Nanobody designs against a Negativicoccus succinicivorans CoA-binding domain-containing protein

The target was the CoA-binding domain-containing protein from Negativicoccus succinicivorans.

Target sequence: MTVQEALQKKVWAVVGATPKPEKFGYKVYTVLKKNDYEVYPVHPNATEIDGSPVYHSVLDLPVVPDVVDLVVGEEPGLKAVAECAEKGVKTMWFQPGADTPRVLEAAKNAGINVIQDCVLVRL

Starting nanobody, numbered sequentially rather than by an antibody scheme: QLQLVESGGGLVQAGGSLRLSCTASGSNYDMGWFRQGPGKEREFVAYINWDGSITYYADSVKGRFTISRDNAKNTLYLQMNSLKSEDTAVYYCAALVVGYGDIDIVWGKGTRVTVSS

The predicted pose of the binder on its target:
């Protein structure tokens, strides 16, 4: 799946979405919402972002996202890959800084399509 | 702790070329170049991912500047061609370091580029 094909998908989740407006994860989450995507924020501890409920795991999502956007470090990234594989997620989008070799290899080994790009640049 | 050291700045005539280097003290990172001109805010110049397969540029430098890296040497490069006086700035190497939930930018000390007409 190409970058342009992934951007045509409607249902996204952002692993690393955070309520702090100065953080990259907030900016990624909000740019997707602003561009009319159906976006589910995922964060281990936050309860809400701009009035939207936050899920604590990809496994807790009410749907299977078309694309899961990762904006977290290596260890939570490895956990998110395992959760995406279990959830049946087919495509993961790795933001700059989140695309370490171990995380990308784990996603590829799980049969997940890997995209390395930045939604802040593309949207 | 990640350390970034830029070099290669200097005085150059308009139309000339300069190559900047940035040596990182650690593993491969997603990296970029930013610059700050006199009286201006720091602005994005170029980005390259950790294995060099993905690059993108600010419109103001596209076609003139080339970002590259040598991962065996932990070194990031910026080849600057067809330099203009508007390119005069302190150039900063940047690396993206990820903590849990956060992406942070680590900055180098900067290297000064002056383009004279």
């Amino acid at each position: 799946m190409t970058v342009q094909e992934a951007l045509q998908k409607k249902v996204w989740a952002v692993v690393g979405a955070t309520p702090k407006p100065e953080k990259f994860g907030y900016k990624v989450y909000t740019v997707l919402k602003k561009n009319d995507y159906e976006v589910y924020p995922v964060h281990p501890n936050a309860t809400e972002i701009d009035g939207s409920p936050v899920y604590h795991s990809v496994l807790d999502l009410p749907v299977v996202p078309d694309v899961v956007d990762l904006v977290v470090g290596e260890e939570p990234g490895l956990k998110a890959v395992a959760e995406c594989a279990e959830k049946g997620v087919k495509t993961m989008w790795f933001q700059p800084g989140a695309d370490t070799p171990r995380v990308l290899e784990a996603a590829k080994n799980a049969g997940i399509n890997v995209i390395q790009d930045c939604v802040l640049v593309r949207l | 702790q990640l350390q970034l050291v830029e070099s290669g700045g200097g005085l150059v005539q308009a139309g000339g070329s300069l190559r900047l280097s940035c040596t990182a003290s650690g593993s491969n990172y997603d990296m970029g170049w930013f610059r700050q001109g006199p009286g201006k805010e720091r602005e994005f110049v170029a980005y390259i991912n950790w294995d060099g397969s993905i690059t993108y540029y600010a419109d103001s430098v596209k076609g003139r500047f080339t970002i590259s890296r040598d991962n065996a040497k932990n070194t990031l490069y910026l080849q600057m061609n067809s330099l203009k006086s508007e390119d005069t700035a302190v150039y900063y190497c940047a690396a993206l370091v990820v903590g849990y939930g956060d992406i942070d930018i680590v900055w180098g000390k900067g290297t000064r580029v002056t383009v004279s007409s």

All structures and binding outcomes described here were computed, not measured.

The first design changed the nanobody's CDR3 with L96Q, and predicted affinity turned out lower than for the starting baseline. Binder L96 had rested against P96 in a target loop. The variant could not be placed reliably, but a polar amide was probably a poor partner for the nonpolar proline ring.

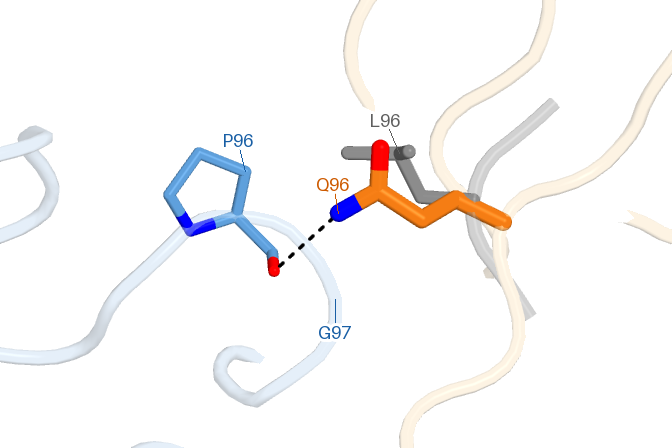
L96Q beside target P96 and G97, with the old side chain gray, the new one orange and target residues blue. In every panel, a dashed line is a polar contact in that particular model; the text goes by what most predictions agree on, which may be fewer bonds.

Under I103V, also in CDR3, predicted binding was essentially unaffected. Isoleucine had touched target F24 and V71, whereas the shorter valine reached only F24. Binder Y56 also lost target V121, while binder G99 gained a backbone hydrogen bond to target G73 that may have compensated. The change was not kept.

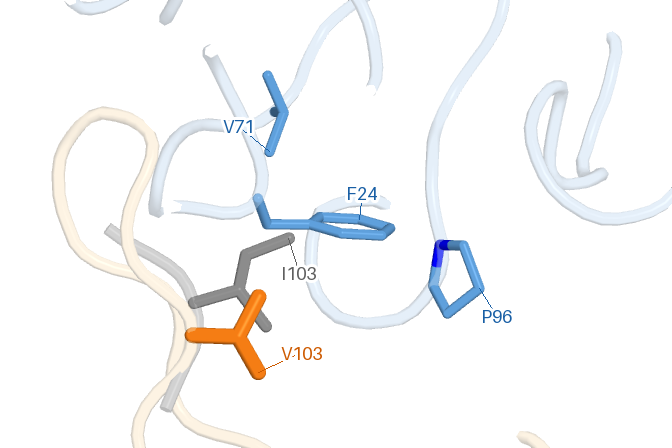
I103V with target F24, V71 and P96.

The I54L/L96R form was predicted to perform worse than the baseline and was dropped. Binder I54, in CDR2, had contacted Q116 on a target strand, and L96 had met target P96. No dependable structure emerged. A charge beside the proline may have hurt, as glutamine seemed to, but the two changes were not separated.

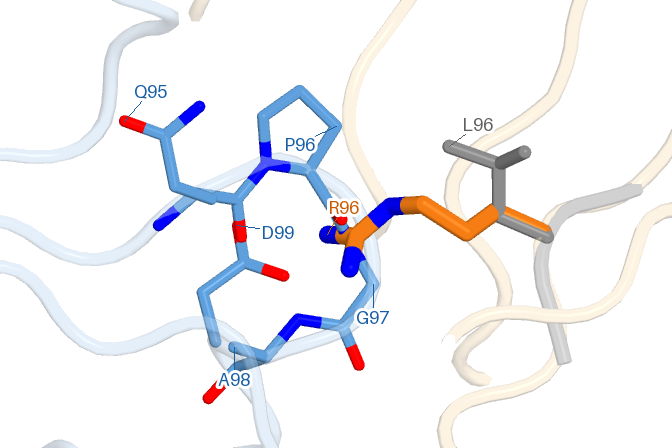
L96R laid onto the earlier design's pose, with target Q95 through D99.

In the Y47R variant, the modelled bond with the target was weaker than in the baseline, so tyrosine stayed. Binder Y47, at the edge of CDR2, had also lain against target P96. With arginine the binding geometry was uncertain. Aromatic rings pair well with proline, so losing the ring was a plausible cause.

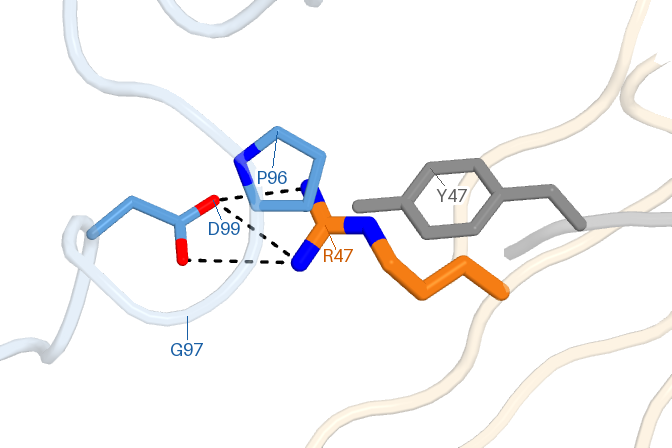
Y47R with target P96, G97 and D99.

In the model, I54V appeared to leave the nanobody better at binding, and it became the baseline. Valine kept the contact with target Q116. Elsewhere, binder I103 gained target V72, G97 and A98, while binder V98, Y100 and D102 stopped packing against target V72, P44 and K23, respectively. The benefit may therefore have come indirectly, from CDR3 settling differently.

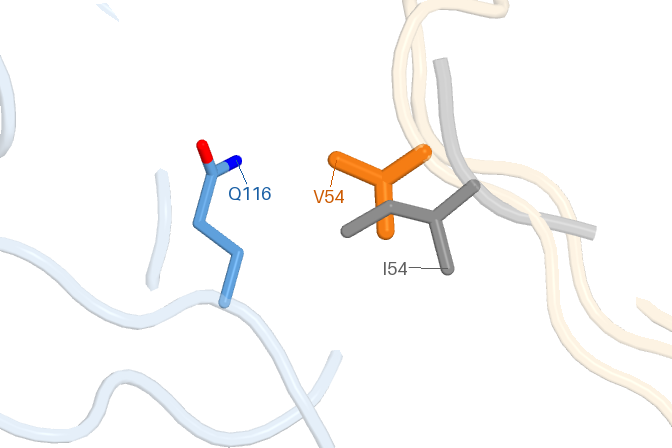
I54V with target Q116.

Predicted affinity following G101P turned out about unchanged, and glycine was retained. This CDR3 glycine had only grazed the target, whereas proline met target P44 and P76 and made a backbone hydrogen bond with G73. Binder D102 and I103 gained contacts too, but W50 lost target P101 and V54 lost target Q116. Losses in CDR2 apparently offset gains in CDR3.

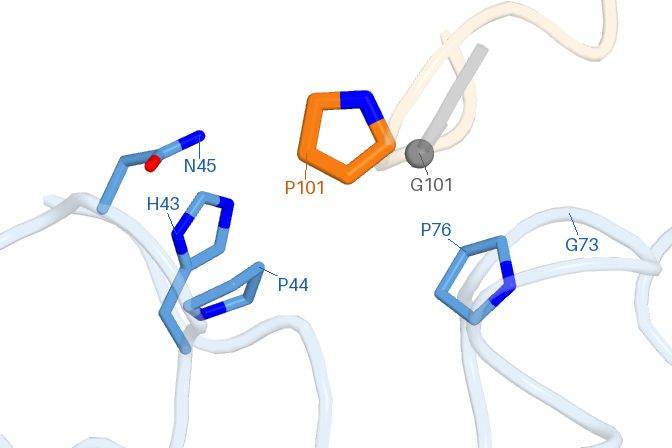
G101P with target H43, P44, N45, G73 and P76.

Under G101S, computed binding was likewise little affected, and the baseline stood. Serine touched target P44, and binder Y100 and I103 gained backbone hydrogen bonds to target G73 and F24, respectively. The same CDR2 contacts disappeared, suggesting a similar trade with a very different side chain.

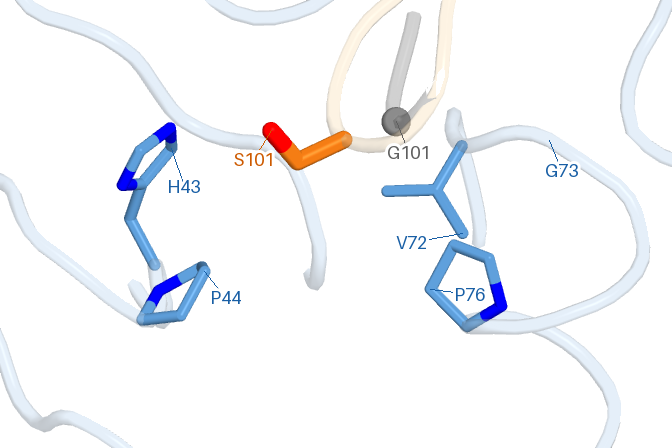
G101S with target H43, P44, V72, G73 and P76.

The D30T/W50Y form was predicted to perform far worse than the baseline and was discarded. Binder D30, in CDR1, had hydrogen-bonded to the backbone of target G97. Binder W50 had bonded to the backbone of target D99 and leaned on target P101. The variant had no trustworthy placement. Smaller side chains might have missed those bonds, but this design could not apportion the blame.

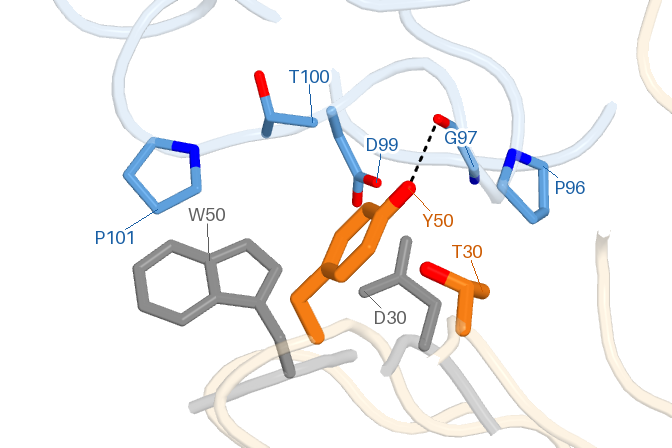
D30T/W50Y with target P96, G97, D99, T100 and P101.

In the V54S/V98T variant, predicted binding was far weaker than in the baseline, and neither change was kept. Binder V54 had touched target Q116, and V98 had lain against target G73 and G97. Both changes put hydroxyl groups where nonpolar side chains had packed, which may have been costly, though there was no reliable complex to check.

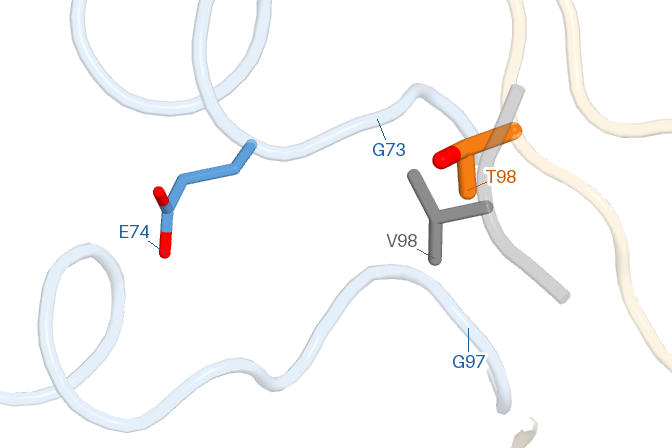
V98T with target G73, E74 and G97.

In the model, Y47L appeared to make the nanobody a worse binder, and it was set aside. Leucine still reached target P96, but binder Y56 lost target V121 and binder D102 lost its salt bridge to target K23. Together with Y47R, this suggested that the position favored a flat ring over hydrophobicity alone.

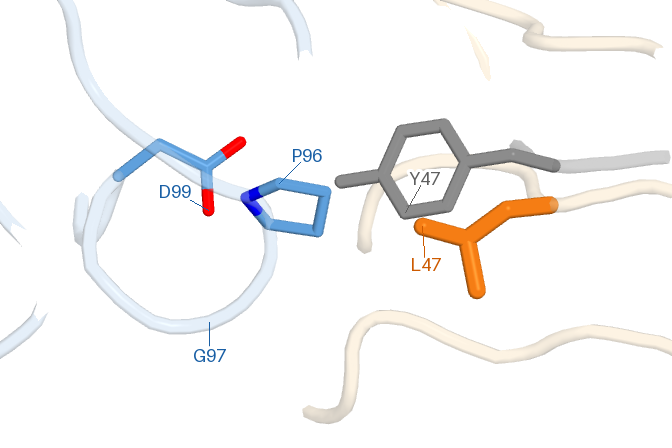
Y47L with target P96, G97 and D99.

Predicted affinity following G99D, in CDR3, turned out far higher, and the change joined I54V in the baseline. Glycine had brushed target G73, and the aspartate made no consistent target contact. Binder G101 gained a backbone hydrogen bond with target G73, while binder V98 lost target G97. Replacing a flexible glycine may have favored a useful loop shape, but the contacts did not explain so large a gain.

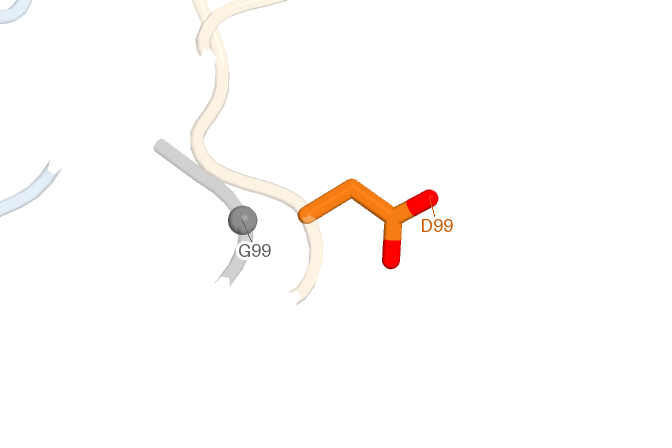
G99D, with no target residue near enough to draw.

Under Y29G/L96F, modelled binding was better, and both changes were carried forward. Binder position 29, in CDR1, had no lasting target contact before or after. F96 kept target P96 and added F24, on a helix, while binder framework residue F44 gained target P96, C118 and L120. The broader nonpolar contact plausibly outweighed the loss of binder W50's hydrogen bond to target D99 and binder D102's salt bridge to target K23. Neither change was tested alone.

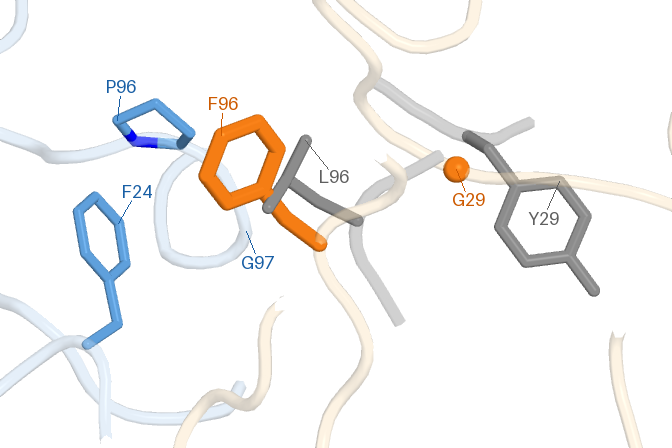
Y29G/L96F with target F24, P96 and G97.

The Y100D form was predicted to perform on a par with the baseline and was not adopted. Neither side chain held a steady target contact at this CDR3 position, which probably explained the tolerance. Binder V54 lost target Q116 without an evident penalty.

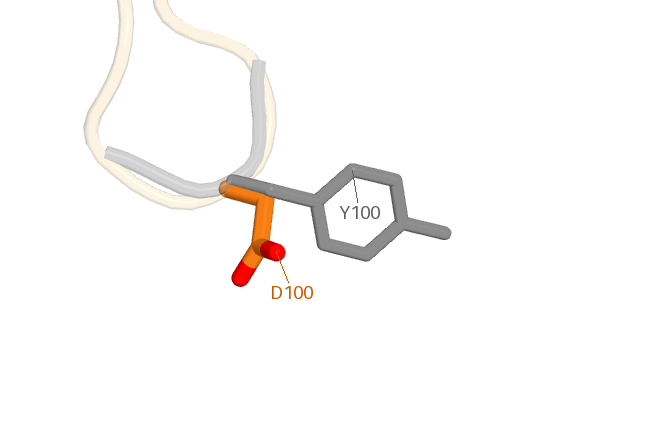
Y100D, with no target residue close enough to show.

In the Y47F/D102N variant, the computed bond with the target was stronger, making this the new baseline. Binder F47 kept its ring against target P96 but gave up the tyrosine's hydrogen bond to target D99, and N102 lost the aspartate's hydrogen bond to target H43. Binder D99 lost a salt bridge it had by then formed with target K23, binder D104 stopped packing against that lysine, and binder I103 lost a backbone bond to target F24. These losses did not explain the improvement, and neither change could be credited alone.

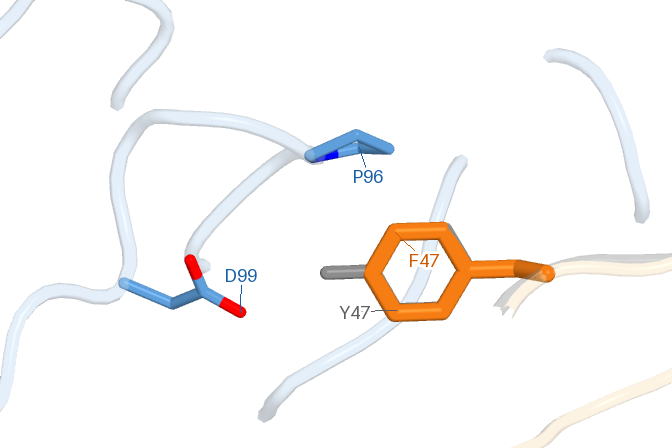
Y47F with target P96 and D99.

In the model, D30T alone appeared to leave the nanobody far worse at binding, so aspartate stayed. Threonine touched target P96 but lacked the hydrogen bond to the target G97 backbone. Binder F44 lost target P96 and C118, and binder Y56 lost its bond to the C118 backbone. Although D30 sat near the like charge of target D99, its hydrogen bond seemed to matter more, perhaps by holding the wider interface in register.

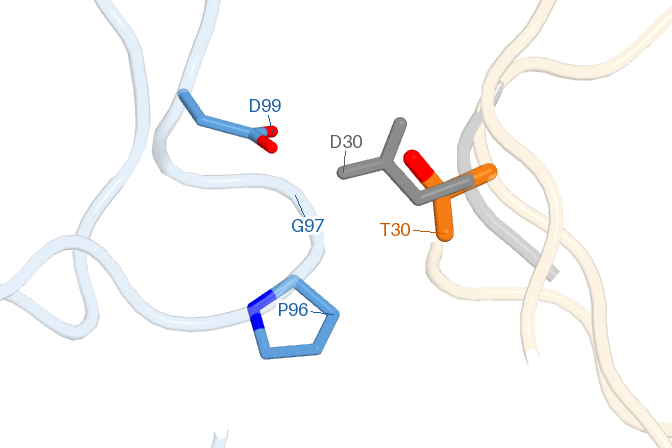
D30T with target P96, G97 and D99.

Predicted affinity following Y56E, just past CDR2, turned out far lower, and the change was rejected. Tyrosine had covered target D117, C118 and V121 and hydrogen-bonded to the C118 backbone. Glutamate formed a salt bridge with target R122 but gave up C118 and V121 and put a negative charge beside D117. Binder K62 also came near the like-charged R122, and binder F44 lost target P96. The salt bridge apparently could not repay the lost packing and added repulsion.

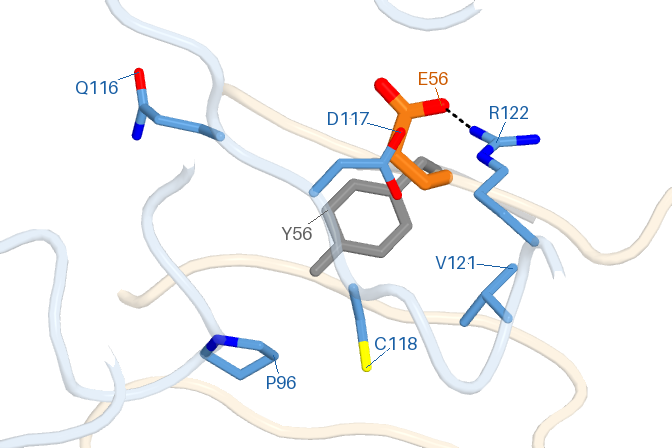
Y56E with target P96, Q116, D117, C118, V121 and R122.

The best design overall carried Y29G/Y47F/I54V/L96F/G99D/D102N and was predicted to bind far better than the start, with a confidently modelled interface.

Final sequence: QLQLVESGGGLVQAGGSLRLSCTASGSNGDMGWFRQGPGKEREFVAFINWDGSVTYYADSVKGRFTISRDNAKNTLYLQMNSLKSEDTAVYYCAAFVVDYGNIDIVWGKGTRVTVSS

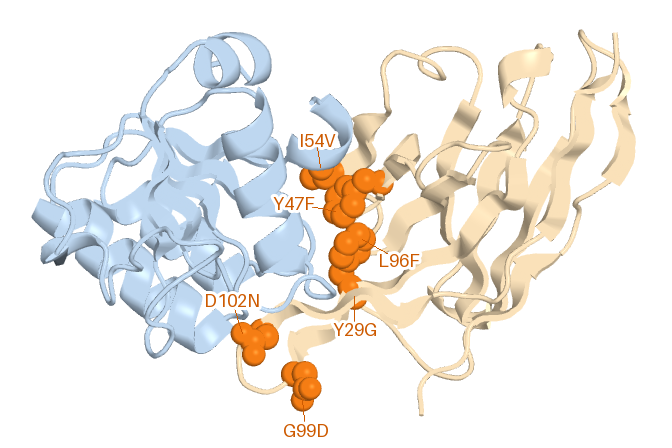
The final complex, with the target pale blue, the binder pale orange and side chains that differ from the start as orange spheres.

For this target, the predictions favored a nonpolar, largely aromatic surface around target P96 and F24. Binder F44, F47 and F96 surrounded the proline, while F96, I103 and I105 met F24. They also favored side chains that hydrogen-bonded to the target backbone, namely binder D30 to G97 and binder Y56 to C118. Supporting contacts came from binder W50 on target P101, the small nonpolar V54 and V98 on target Q116 and G73, and a salt bridge from binder D104 to target K23. Aspartate was strongly preferred to glycine at binder position 99, possibly for loop shape, whereas positions 100 and 101 tolerated the replacements tried.

The predictions argued against polar or charged side chains at binder position 96, giving up the ring at 47, threonine at 30, an acid at 56 beside target D117, and making 54 and 98 polar together. Preserving the nonpolar packing and the hydrogen bonds from binder D30 and Y56 appeared to count for more than adding salt bridges.